Side-chain changes in a minibinder against a Mycoplasmopsis cynos DHH family phosphoesterase

The site on this DHH family phosphoesterase from Mycoplasmopsis cynos poses a mixed chemical problem. A helix interleaves acidic, basic and aliphatic side chains, and a neighboring strand offers backbone hydrogen bonds, so a binder must accommodate charge, nonpolar surface and strand geometry together. All structures and effects on binding described here come from computation, not experiment.

Target sequence: MGIFRIRVISSKELVDQYLDEEIDKLLIEVEKLILRNQKINPEYNFEYLLQEDKEMSIEILKSSLELIRKDFIKFTKEKESSFEFNYQNIEFLDIKDQKVYYKNDLPKENIKTIASTLREKYPNVIIILTSTNPNPMLVVASKNLNSNLIAQQIYHKFNGKGGGNAILSMGKIEQNNIFDFIINELKWEN

Starting binder, 65 residues: ELEDILKKLRKIRRKVIKLFKKIFKKKGAKVKRIKIKLYKKDGKYYLYIEIESDADEILEAEIEI

The two are predicted to dock like this:
């Protein structure tokens, strides 16, 4: 008699506590993901809600998480597609009678396309690009010189790893500003 | 830092909701719905909380985090 009454009351309290803990975990996750979206889009806001029915509140919060995650994918894709590199009025370095274009801090998603476009537009220029920190990428592109041989010097100097062919080499390096190495130490065969 | 903001946000959210529920309980009303909005304005974070009772009364607060 008393055992059954205690178990029923305890089971209801345990279920109610479980639902409260689940709601709290979901609220924290919702807020974390909203803050993540606000880093990309500072005007981002998302209205989230709770109702008296705790199971319904859990379902609503789970739906909100899905929407916030979809928004993150959308903003990331828009950021990638909205970057515009200015291919006009490019200024080159003149190093040992070789024109070189160097640019750092480019978006990782765009760096290969930018390098290939510049190589075709400026066939007598060595193109050397690095992406943003952390974990910067290197791209070397050249039509007339061996891009991979040039890039291997940079990988060696900056504890990097990568590969490619005569017209394009890509890889990772430890730092994204390699200007001093380019002007003082980098070598190529004319 | 993100983790510090989340800790403050959780404390403020819990405190405000508890206060609003206490006010409704004194009036004999039950909570129908809670709406929350977290937004950034002029480099600062704000939490907006709106609580609606089953008697259609609304309490709201906007707090800088």

Initially, the binder's first helix lies along the target helix, with L2, I5, L6 and L9 around target E31, K32 and L35, and R10, R13 and R14 reaching target D24. Binder I34 and I36 pair through their backbones with target L50 and Y48, while binder L38 rests against the target helix. Each variant is compared with the parent, the best design so far, and all mutations are in the binder.

(1) L2→E/R33→Q is predicted to outperform the starting design. The helical L2 lay against target L35, whereas E2 forms a salt bridge with target K39, a natural partner for a carboxylate. Strand position 33 stays peripheral: arginine grazed target L50, and glutamine grazes L49, L50 and Q51. The new charge pair plausibly explains the gain, although neither mutation is tested alone. This variant becomes the parent.

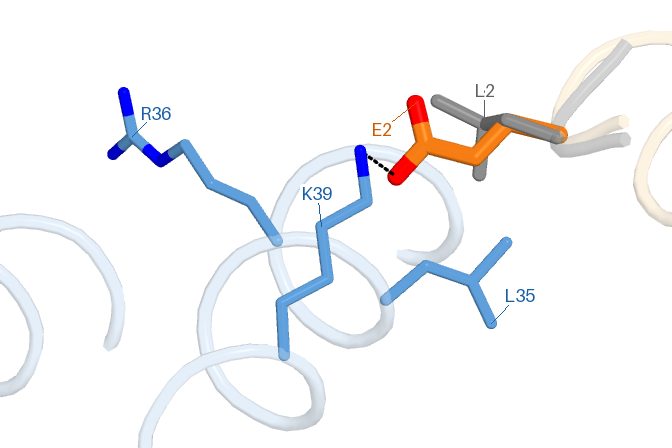
L2→E beside target L35, R36 and K39, with the old side chain gray, the new one orange and target residues blue. These views use one predicted model apiece and draw its polar contacts as dashes; some don't hold up in repeat predictions, and the text doesn't count them.

(2) For I5→V/L9→F, predicted binding moves downward. In the binder helix, the shorter V5 nearly loses the contact that isoleucine made with target L35. F9 keeps the leucine's contact with target E31 and adds Y48, but binder R10 and R13 lose their salt bridges to target D24. Less coverage of L35, or a ring that shifts the helix, could be responsible. The parent is retained.

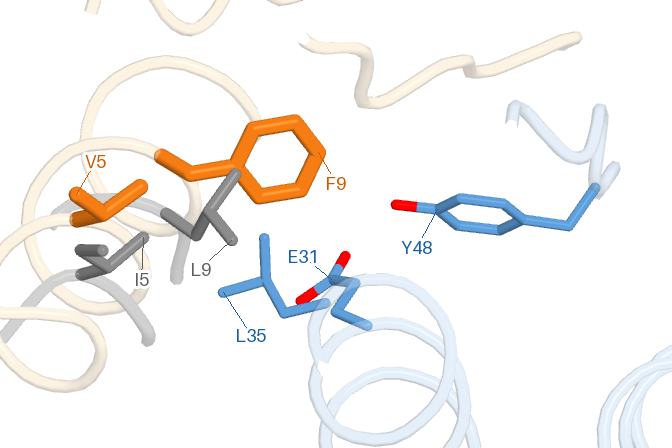
I5→V and L9→F with target E31, L35 and Y48.

(3) As modeled, K11→E/L38→P appears to leave binding essentially unaffected. Helix position 11 has no lasting target contact with either charge. On the strand, P38 keeps the contact with target I34 and the backbone hydrogen bond to Q38, and trades target L35 for Y48. Binder Q33 gains a hydrogen bond to target Q51, while binder R10 and R13 release target D24, suggesting that those bridges are not indispensable. Neither mutation is kept.

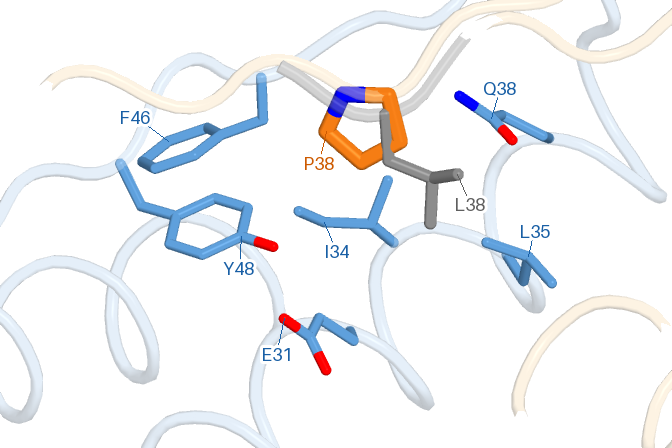
L38→P among target E31, I34, L35, Q38, F46 and Y48.

(4) When R13→E/Q33→A is introduced, predicted affinity falls. The helical R13 bridged target D24 and E31 and leaned on L27; E13 instead sets a negative charge near E31. A33 only brushes target L50. Repulsion at this acidic patch is the likelier cause, even though binder R10 picks up a bridge to target E31. The parent stands.

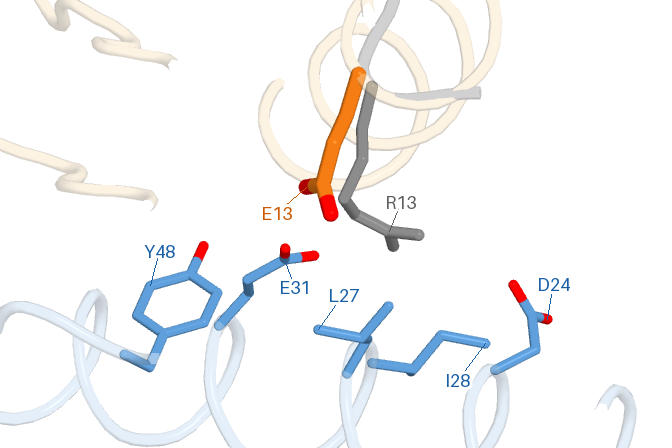
R13→E with target D24, L27, I28, E31 and Y48.

(5) The model indicates that R10→Q/L38→P greatly weakens the interface. No reliable bound arrangement emerges, so new contacts cannot be assigned. Because P38 is tolerated in variant 3, albeit with a different partner mutation, suspicion falls on removing R10, whose charge met target D24 and whose long chain covered I28. The variant is dropped.

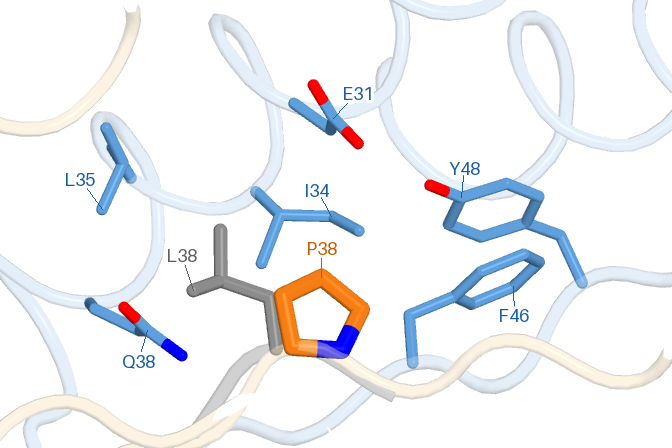
L38→P with target E31, I34, L35, Q38, F46 and Y48.

(6) With L6→I/K30→V installed, the design is expected to be an equivalent binder. I6 touches target E31, K32 and L35 just as leucine did, so this helix position apparently accepts either isomer. Loop position 30 only skims target E52, before and after. The parent is unchanged.

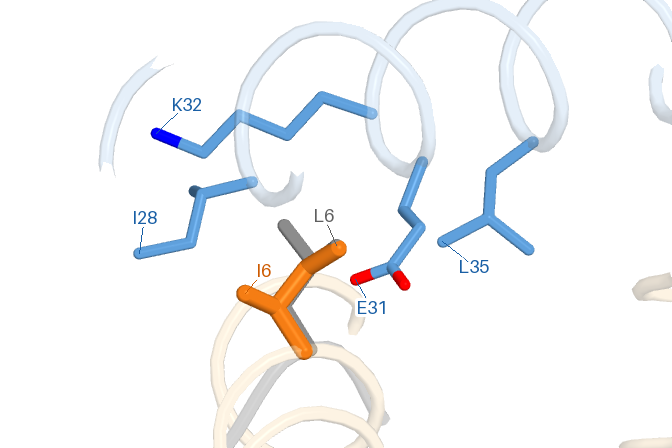
L6→I against target I28, E31, K32 and L35.

(7) R10→D/L38→N is predicted to underperform the parent. D10 gives up the arginine's contacts with target D24 and I28 and sits near the like-charged E31; binder R13 also loses target D24. N38 keeps target I34 but leaves L35, and its backbone bonds to F46 instead of Q38. Charge repulsion and reduced nonpolar coverage may both contribute. Neither mutation is carried forward.

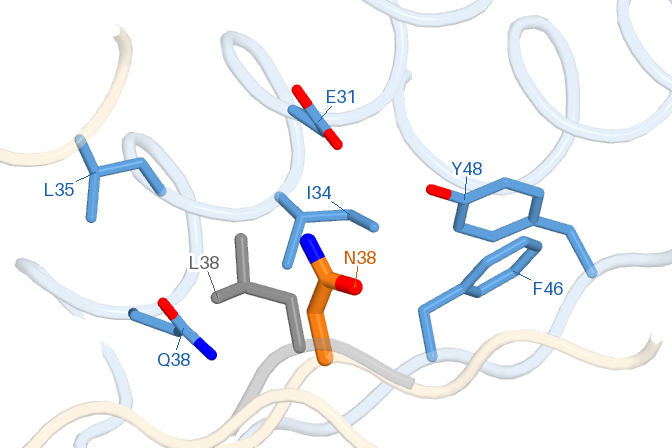
L38→N with target E31, I34, L35, Q38, F46 and Y48.

(8) For Q33→V/K37→Y, predicted binding drops sharply, and the binder cannot be placed with confidence. Both positions lie on the pairing strand, where Q33 made only glancing contacts and K37 rested against target E47. Losing a positive charge beside that glutamate may matter, but the old contacts do not explain so large an effect. The parent is retained.

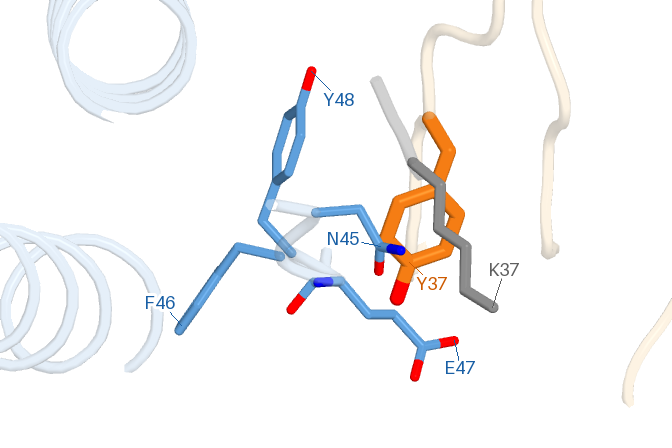
K37→Y, overlaid on the parent's pose, near target N45, F46, E47 and Y48.

(9) V31→H/L38→W appears in the model to leave binding about the same. In the loop, H31 settles against target E52, which valine only grazed. W38 preserves the leucine's contacts with target I34, L35 and Q38 and adds Y48, so there seems to be room for a large ring. Meanwhile, binder R10 and R13 release target D24, and R10 turns to E31 and the I28 backbone. Gains and losses may cancel, and the parent stays.

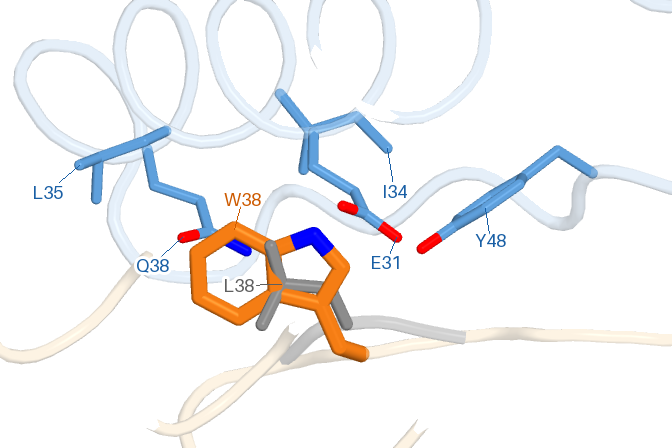
L38→W with target E31, I34, L35, Q38 and Y48.

(10) On introducing L6→A/I34→M, predicted affinity falls steeply, with no dependable binding mode. Alanine is probably too short to span target E31, K32 and L35 as L6 did. Methionine replaces binder I34, a β-branched residue well suited to the strand that pairs with target L50. Either change could be responsible, and both are discarded.

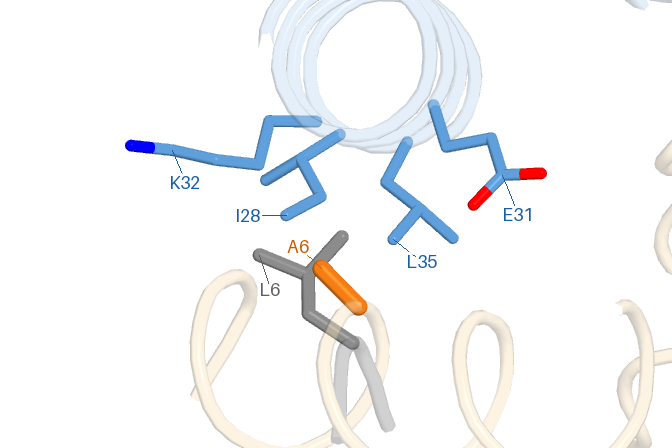
L6→A with target I28, E31, K32 and L35.

(11) According to the model, I34→L/L38→Q weakens the interface severely. L34 retains the backbone pairing and side-chain contact with target L50. Binder Q38 keeps target I34 and hydrogen-bonds to the backbones of E31 and F46, but leaves L35. Binder L9 also loses target E31, and binder R10 loses target D24. A polar amide may suit this nonpolar patch poorly, although a subtler cost at binder position 34 cannot be excluded. The parent stands.

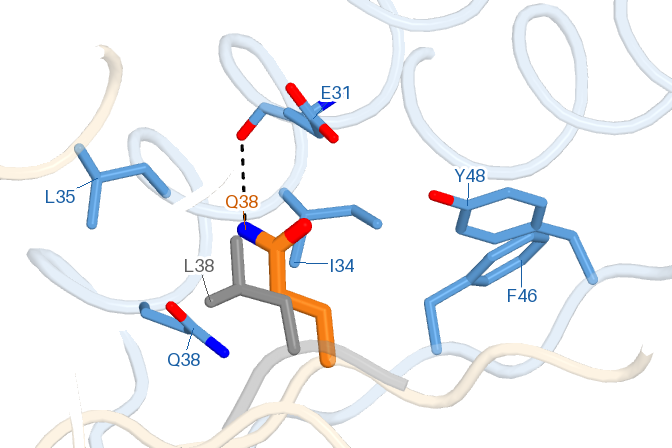
L38→Q among target E31, I34, L35, Q38, F46 and Y48.

(12) With R10→Y/L38→A in place, the design is expected to be a far inferior binder, and its position on the target is uncertain. Tyrosine cannot reproduce the salt bridge from binder R10 to target D24, and alanine offers target I34 and L35 much less surface than leucine. The two effects cannot be separated. The variant is set aside.

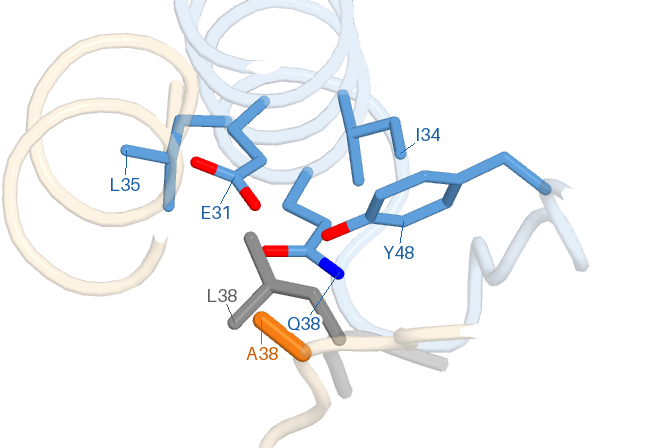
L38→A, superimposed on the parent's pose, with target E31, I34, L35, Q38 and Y48.

(13) I17→V/Q33→W is predicted to bind less well than the parent. W33 lies against target L49, Q51 and I60, making fuller contact than glutamine. However, V17 loses the helix's light touch on target L50, and binder R13 loses its bridge to target D24. These small losses do not clearly explain the decline, but added surface is evidently no guarantee of improvement. Neither mutation is kept.

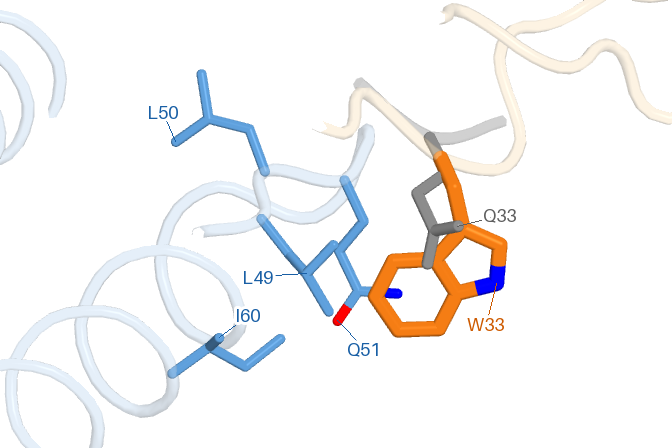
Q33→W with target L49, L50, Q51 and I60.

(14) For V31→A/I36→V, predicted binding shifts strongly downward. A31 still skims target E52, and V36 retains both backbone pairing and side-chain contact with target Y48. Binder R13 loses target D24, and binder K37 loses target E47. The smaller side chains may fill the interface or the binder's core less well, but the contacts alone do not account for the size of the loss. The parent is retained.

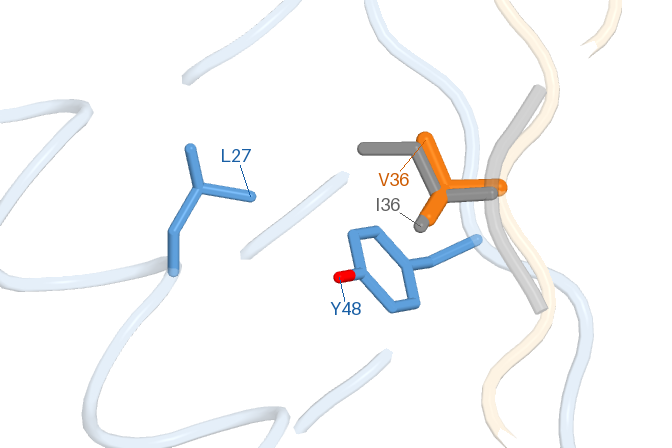
I36→V with target L27 and Y48.

(15) In the model, I36→L/K40→I appears to enhance binding. L36 keeps the isoleucine's bulk, backbone pairing and contact with target Y48. Farther along the strand, K40 scarcely reached target Q38 and P42, whereas I40 nestles against both, although binder K37 leaves target E47. Nonpolar contact with the proline ring is a plausible source of the gain, but a better fit by L36 may contribute. Both mutations are adopted.

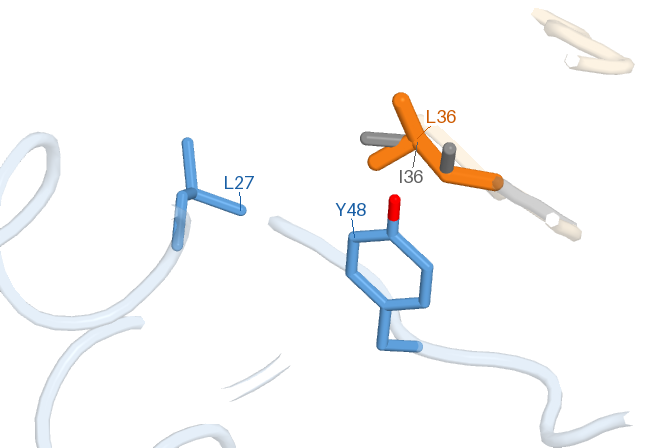
I36→L with target L27 and Y48.

Variant 15 is the best design overall. It carries L2→E/R33→Q/I36→L/K40→I and is predicted to bind far better than the starting design, through a confidently modeled interface.

Final binder: EEEDILKKLRKIRRKVIKLFKKIFKKKGAKVKQIKLKLYIKDGKYYLYIEIESDADEILEAEIEI

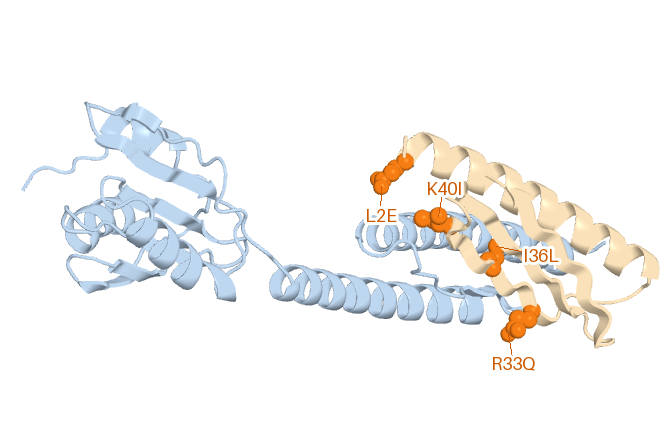
The final complex, with the target pale blue, the binder pale orange and side chains that differ from the start as orange spheres.

For this target, the predictions favor a helix and a strand working together. On the binder helix, they favor glutamate at position 2 facing target K39, full-sized aliphatic residues at 5, 6 and 9 around target E31 and L35, and arginines at 10 and 13 over the acidic D24 and E31, supported by binder R14. Individual bridges to D24 can lapse, but every variant replacing R10 or R13 fares worse.

On the binder strand, they favor backbone pairing with target L50 and Y48 through isoleucine at 34 and leucine at 36, with isoleucine at 40 against target Q38 and P42. Position 38 does best with a nonpolar residue against target I34: leucine is retained, and proline and tryptophan are tolerated. The changes to avoid are acids at 10 or 13, smaller side chains at 5, 6 or 36, amides or alanine at 38, and perhaps tyrosine at 37. Because mutations always come in pairs, these preferences remain inferences.